User: The target is a DUF4377 domain-containing protein from Bacteroidota, possibly just one domain of it: MRKYLFSALLLALVAVVSCNKDKNLVKATVVDTGDLASGGCGYLLKLEGEDKPVRPSNLPTAYMHEGFKVKVKFDRDGGGEVCSIYPKYDFIEIIQLTIIKPDLD

The starting antibody Fv, numbered sequentially along each chain, is: VH: EVQLQQSGAELVKPGASVKLSCKASGYDDDDSAIHWVKQRPGQGLEWIGLIFLVLDLTYYNEKFKTRATLTVDKSSSTAYMQLSSLTSEDSAVYYCAREGPLRNDSVVHVWGTGTTVTVSS VL: QIVLTQSPALMAASPGEKVTITCSVSSSLYGGSLHWYQQKSETSPKPWIYGASNLFSGVPIRFSGSGSGTSYSLTISSLEAEDAATYYCQQSYQLPTTFGGGTKLEIK

The two are predicted to dock like this:
Amino acid sequence: MRKYLFSALLLALVAVVSCNKDKNLVKATVVDTGDLASGGCGYLLKLEGEDKPVRPSNLPTAYMHEGFKVKVKFDRDGGGEVCSIYPKYDFIEIIQLTIIKPDLD
Amino acid sequence: EVQLQQSGAELVKPGASVKLSCKASGYDDDDSAIHWVKQRPGQGLEWIGLIFLVLDLTYYNEKFKTRATLTVDKSSSTAYMQLSSLTSEDSAVYYCAREGPLRNDSVVHVWGTGTTVTVSS
Amino acid sequence: QIVLTQSPALMAASPGEKVTITCSVSSSLYGGSLHWYQQKSETSPKPWIYGASNLFSGVPIRFSGSGSGTSYSLTISSLEAEDAATYYCQQSYQLPTTFGGGTKLEIK
């Protein structure tokens, strides 16, 4: 009885701390579509499980490499924009990164 | 607080090489990048390249790619820049700068104090 | 590569004056990728404004940044003597990241 209660409380505390510290990071790949003057859309993120890419407003320069595998957290308070190289989408959503790190998995 | 300690001034002859160091200290993020920037006297800033401290992944400005080599010693959190075939045009202050993780929705930038390289015959 | 052209290269102004420094960019940027630095004589550059308009911690509120696309500016609403410095813009939109040539601001 006491071992189960203590283990359950410890697991609940670890689970709560893990959930609170689990930032719900999304796996993504950096896509270099070229600059706007060349008809491109800059650096985008292809989010895992989503067909439509997003534009990070604050991608650090160290991640500006085609194919860079990353894990991100972000806010969706940005607007959207039309991107000519993705004409089948209504718009490309602009996001603001709050976390970015290499995906080493 | 993160600080970047750069190596001391260098006096070298044309055609030689120099290896500059940049040691990161304090609370540092392992996924940070170190940039290298050149500033000639009375002139602006010119980006040389960057390296990740942990990943040993490098990007170079094409202008410097044949003469500059960026390396890292992960155990000491020290980045290095070697510049070869020096000319008088390489006389400059060389800065390292950390492009850190996102904090409060901003990229954290910390600059070293610079290393003066003087190339004289 | 993306070229940043700052104007003016050199200026002088009196304390209390409004000062505006411009940075023209050869390719349209997203505004989060344009930054400003302050450099005083014999010191390293200091981060000043990021994302076109956001002040770094400790930067006086008399400073502001604005702009989008190919045209950006740094404004000092009322110049103080301590603001004498060289100001650089930088783009981080693509590699190689590049800097403007600088604007040296002197006090009359």
């Amino acid at each position: 009885m006491r071992k189960y209660l203590f283990s359950a409380l410890l697991l609940a505390l670890v689970a709560v701390v893990s959930c609170n510290k689990d930032k719900n990071l999304v796996k993504a790949t950096v896509v270099d579509t070229g600059d706007l003057a060349s008809g491109g859309c800059g650096y985008l993120l292809k989010l895992e499980g989503e067909d439509k890419p997003v534009r990070p407003s604050n991608l650090p320069t160290a991640y500006m490499h085609e194919g860079f595998k990353v894990k991100v957290k972000f806010d969706r308070d940005g607007g959207g924009e039309v991107c000519s190289i993705y004409p089948k989408y209504d718009f490309i959503e602009i996001i603001q990164l709050t976390i970015i790190k290499p995906d080493l998995d | 607080e993160v600080q970047l300690q750069q190596s001391g001034a260098e006096l070298v002859k044309p055609g030689a090489s120099v290896k500059l160091s940049c040691k990161a200290s304090g609370y540092d993020d392992d996924d940070s990048a170190i940039h290298w920037v050149k500033q000639r006297p009375g002139q602006g800033l010119e980006w040389i390249g960057l390296i990740f401290l942990v990943l040993d992944l490098t990007y170079y400005n094409e202008k410097f790619k044949t003469r500059a080599t960026l390396t890292v010693d992960k155990s000491s959190s020290t980045a290095y820049m070697q510049l070869s075939s020096l000319t008088s045009e390489d006389s400059a202050v060389y800065y390292c700068a950390r492009e850190g993780p996102l904090r409060n929705d901003s990229v954290v930038h910390v600059w070293g104090t610079g290393t003066t390289v003087t190339v004289s015959s | 590569q993306i070229v940043l052209t700052q104007s003016p290269a050199l200026m002088a102004a009196s304390p209390g004056e409004k000062v505006t420094i411009t940075c023209s960019v050869s390719s349209s940027l997203y505004g989060g990728s344009l930054h400003w630095y302050q450099q005083k004589s014999e010191t390293s550059p200091k981060p000043w404004i990021y994302g076109a308009s956001n002040l770094f911690s400790g930067v006086p509120i008399r400073f502001s940044g604005s702009g989008s696309g190919t045209s950006y500016s740094l404004t000092i609403s009322s110049l103080e003597a301590e603001d004498a410095a060289t100001y650089y813009c930088q783009q981080s939109y693509q590699l190689p990241t590049t800097f403007g040539g600088g604007t040296k601001l002197e006090i009359k």

Expert: All structures here, and all gains, losses and ties, are computed rather than measured.

User: What does the first trial, heavy E99N, do?

Expert: It gives a poorer predicted binder. In CDR-H3, E99 packs against target P60 and T61 and hydrogen-bonds to T61 and the backbone of T61 and A62. With asparagine, no reliable pose emerges. The shorter, neutral side chain probably cannot sustain those bonds.

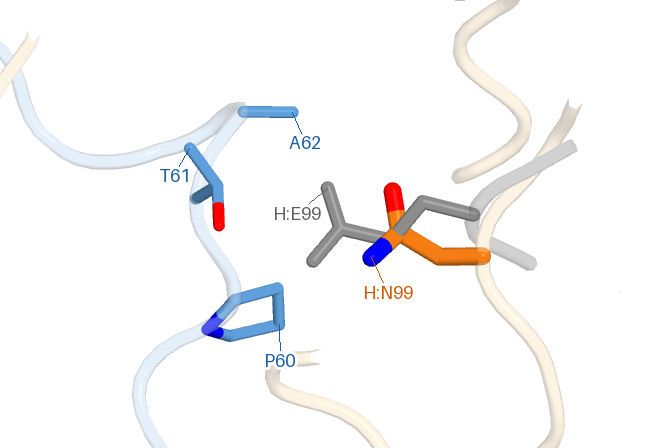
Heavy E99N near target P60, T61 and A62, with the old side chain gray, the new one orange and target residues blue. Here and below, any dashes link polar atoms that lie close in one sampled model; only those that persist from model to model count as bonds in the text.

User: How about light S92D, in CDR-L3?

Expert: That is a predicted loss. S92 only grazes target L59, T61 and M64, yet aspartate leaves the binding pose uncertain. A charge may be unwelcome beside these uncharged residues.

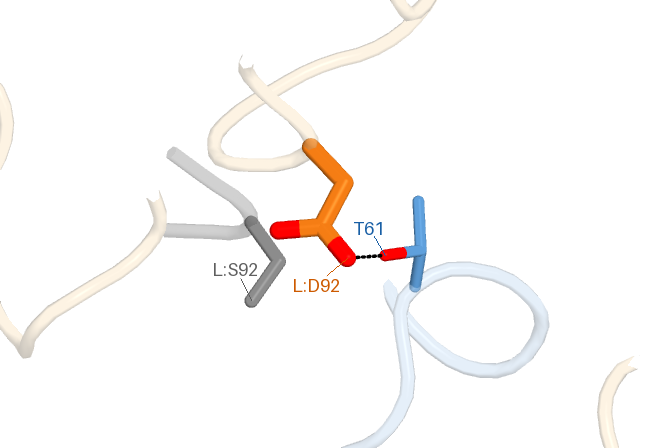
Light S92D beside target T61.

User: And the opposite charge, light S92R?

Expert: Another predicted loss, again without a dependable pose. Since both charges lose against serine, the spot may need something small and neutral.

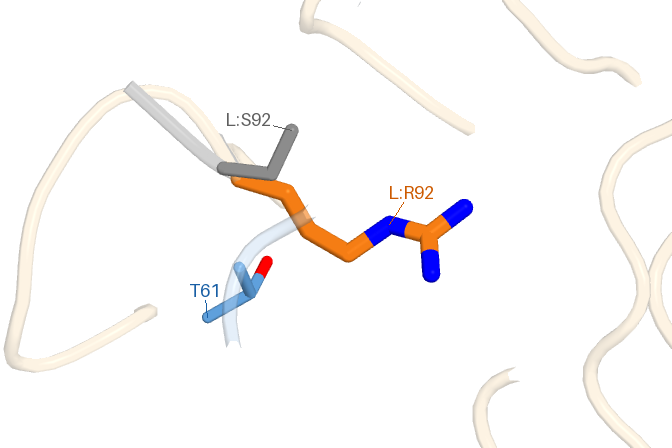
Light S92R beside target T61.

User: What about its neighbor, light Y93F?

Expert: Predicted binding is about level. Tyrosine rests against target D35, whereas phenylalanine rests against L36. A few contacts change elsewhere, but the hydroxyl appears dispensable.

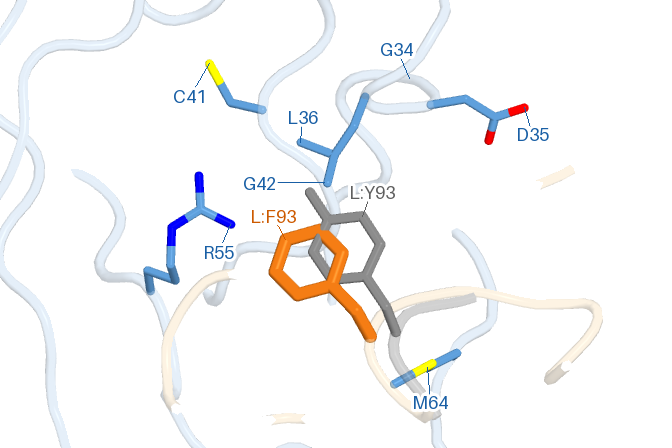
Light Y93F among target D35, L36, R55 and M64.

User: What happens with heavy L57N, in CDR-H2?

Expert: The prediction hardly moves. Leucine packs against target F68, which asparagine only brushes. Heavy L55 picks up contact with that ring, perhaps compensating. The starting design remains the template, the best so far on which each swap is made.

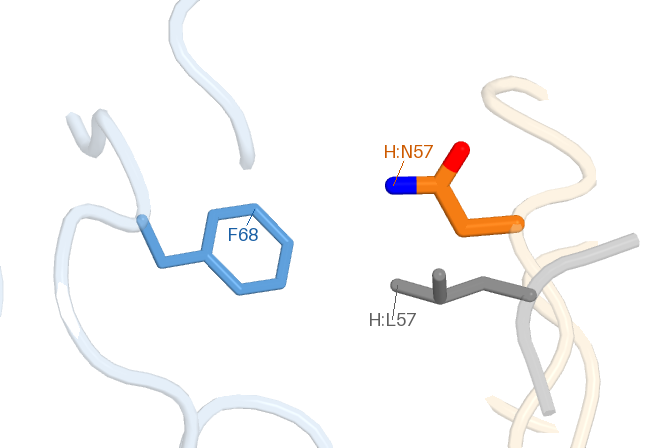
Heavy L57N beside target F68.

User: And light Y93I?

Expert: This is a better predicted binder and becomes the template. The contact with target D35 goes, and isoleucine only skims target Y43 and M64, so its own contacts explain little. However, light Y30 now packs against target L36. As phenylalanine made no difference, removing the bulky ring may be what lets the neighboring loop settle.

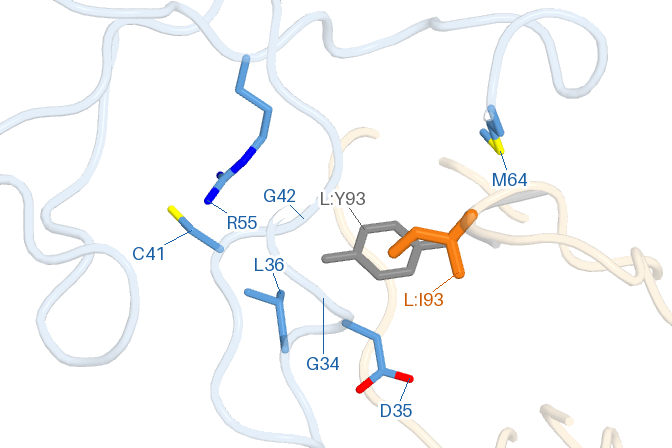
Light Y93I among target D35, L36, R55 and M64.

User: With I93 in place, how does light G31T fare?

Expert: It is a predicted tie, so glycine stays. This CDR-L1 residue lightly touches target S57, and threonine finds no lasting contact, suggesting that little depends on it.

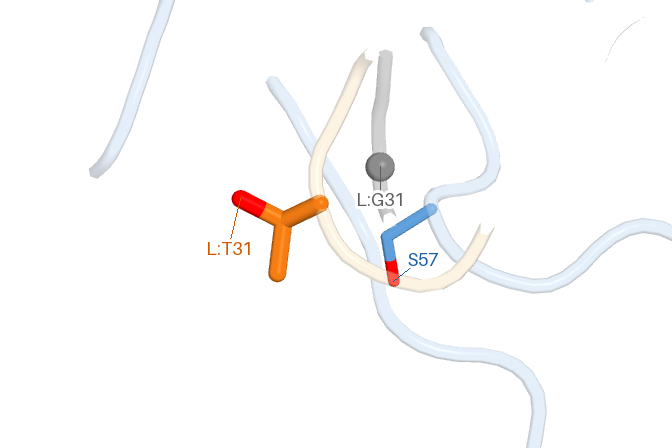
Light G31T near target S57.

User: What does heavy E99A do?

Expert: It brings a large predicted loss, and no pose can be trusted. Alanine has neither the carboxylate that bonds to target T61 and A62 nor the length to pack along P60. Together with the asparagine result, this points to glutamate as an anchor, probably through both reach and hydrogen bonding.

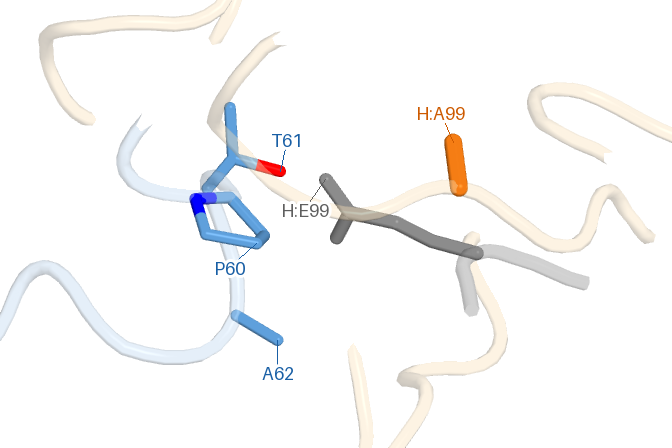
Heavy E99A laid onto the earlier design's pose, with target P60, T61 and A62.

User: And heavy D105E, further along CDR-H3?

Expert: Predicted binding is essentially unchanged. Aspartate just brushes target N58 and Q96, and the longer glutamate holds no consistent contact. Heavy L55 gains target L104, to no net benefit. The template keeps D105.

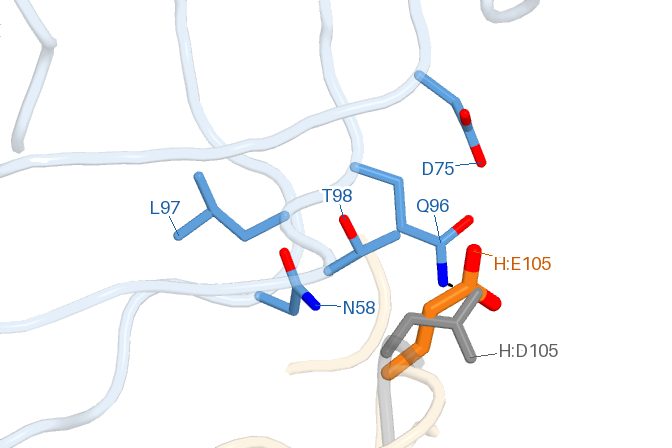
Heavy D105E near target N58, D75 and Q96.

User: What about light Y30T, in CDR-L1?

Expert: The result is a poorer predicted binder. Tyrosine packs against target L36 and R55, while threonine merely grazes R55, S57 and E81. An aromatic ring offers a broad face to leucine and arginine side chains, which a small branched residue presumably cannot match.

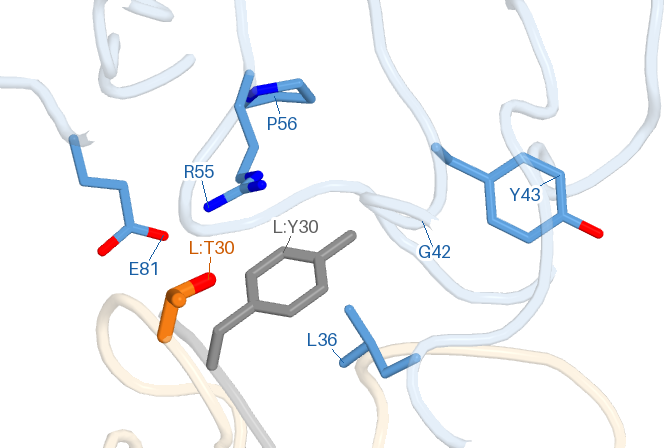
Light Y30T among target L36, R55 and E81.

User: How does light L95A, in CDR-L3, turn out?

Expert: It comes out as a predicted loss. Leucine packs against target T61 and M64, whereas alanine has only glancing contact with Y43 and M64. Heavy E99 also loses a hydrogen bond to target T61, and new contacts elsewhere, including light T97 on T61, do not make up for it. Leucine's nonpolar bulk may both fill this spot and steady the glutamate's bonding.

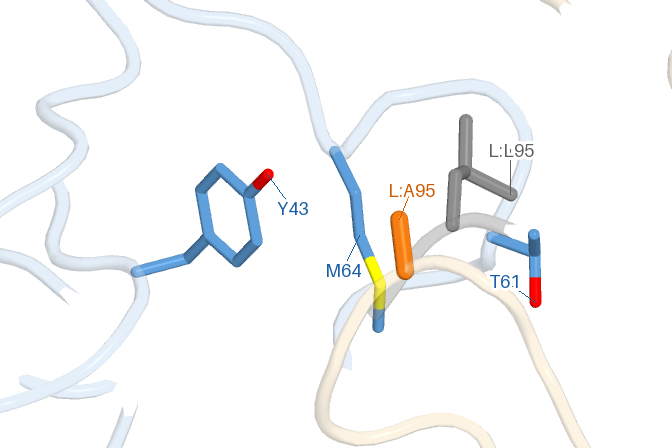
Light L95A beside target Y43, T61 and M64.

User: And light Y30A?

Expert: That makes a much poorer predicted binder. Packing on target L36 and R55 disappears, alanine sits against S57 instead, and the pose moves. With both smaller replacements losing, the ring seems to help hold the antibody in position.

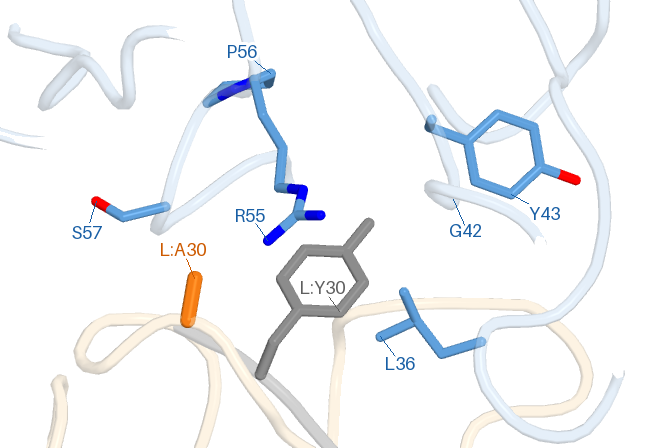
Light Y30A among target L36, R55 and S57.

User: What comes of heavy L57E?

Expert: There is no real predicted change, and leucine stays. Glutamate gives up the packing on target F68 and finds no stable partner, while heavy V107 gains contact with target P60. Two polar replacements are tolerated here, so this leucine's contact appears to count for little.

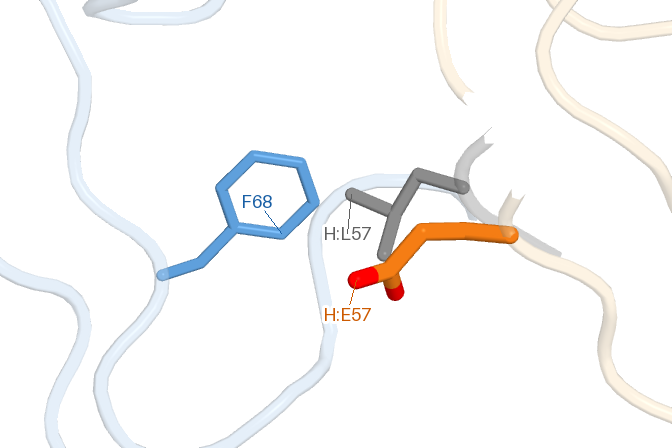
Heavy L57E near target F68.

User: What about heavy V54L, also in CDR-H2?

Expert: It yields a predicted gain and joins I93 in the template. Valine has no persistent target contact, but the longer leucine reaches target P102, whose nonpolar ring suits it. Light Y30 also gains a hydrogen bond to target E81 and packing on target I94, though it loses L36, and heavy E99 loses its packing on target P60. The benefit may come from the added reach, these wider adjustments, or both.

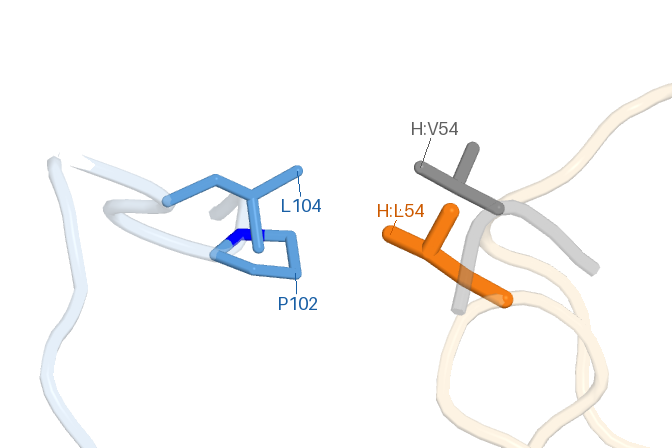
Heavy V54L near target P102 and L104.

User: And light G32S, in CDR-L1?

Expert: The antibody becomes a better predicted binder, and this is the new template. Glycine only skims target S57 and N58; serine packs against S57 and hydrogen-bonds to its backbone. A small hydroxyl side chain plausibly suits this exposed loop backbone.

The pose also shifts. Light Y30 regains target L36 and bonds to the backbone of target C41, and heavy E99 regains target P60. Meanwhile heavy L50, L54 and L55 lose their packing on target T61, P102 and F68, respectively. The gain therefore may reflect the whole reseating as well as the new bond.

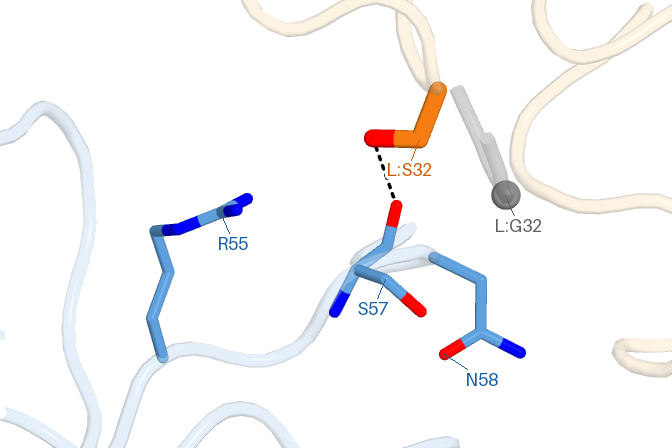
Light G32S beside target R55, S57 and N58.

User: Which design is best overall?

Expert: The one carrying light Y93I, heavy V54L and light G32S. It is a far better predicted binder than the start, with a confidently modelled interface: VH: EVQLQQSGAELVKPGASVKLSCKASGYDDDDSAIHWVKQRPGQGLEWIGLIFLLLDLTYYNEKFKTRATLTVDKSSSTAYMQLSSLTSEDSAVYYCAREGPLRNDSVVHVWGTGTTVTVSS VL: QIVLTQSPALMAASPGEKVTITCSVSSSLYGSSLHWYQQKSETSPKPWIYGASNLFSGVPIRFSGSGSGTSYSLTISSLEAEDAATYYCQQSIQLPTTFGGGTKLEIK

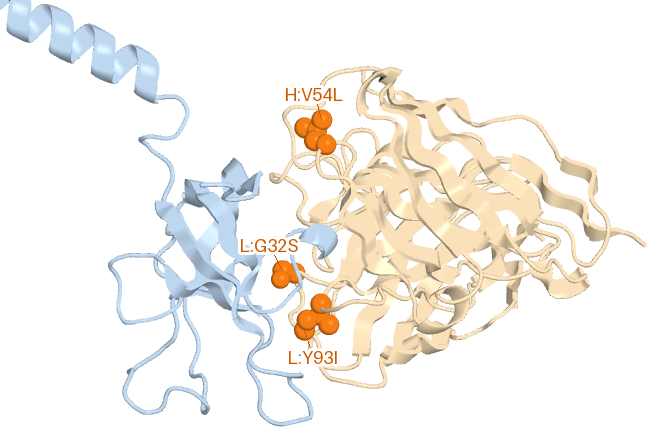
The whole final complex, with the target pale blue, the binder pale orange and side chains that differ from the start as orange spheres.

User: What does this target want from a binder?

Expert: The predictions favor two anchors. One is glutamate at heavy 99, lying against target P60 and hydrogen-bonding to T61, with a sizable nonpolar residue at light 95 also packing on T61. The other is tyrosine at light 30, which covers target L36, C41, R55 and E81 and bonds to E81 and the C41 backbone.

Around these, they favor serine at light 32 for the target S57 backbone, isoleucine over an aromatic at light 93 beside target L36, and leucine over valine at heavy 54, although its contact with target P102 does not persist. Heavy L50, F52, L55, Y59 and L102 also line the final interface, but no trial tests them. Heavy 57, heavy 105 and light 31 tolerate the swaps tried.

The changes to avoid, by these predictions, are shortening heavy E99, shrinking light Y30 or L95, and placing a bulkier, charged side chain at light 92.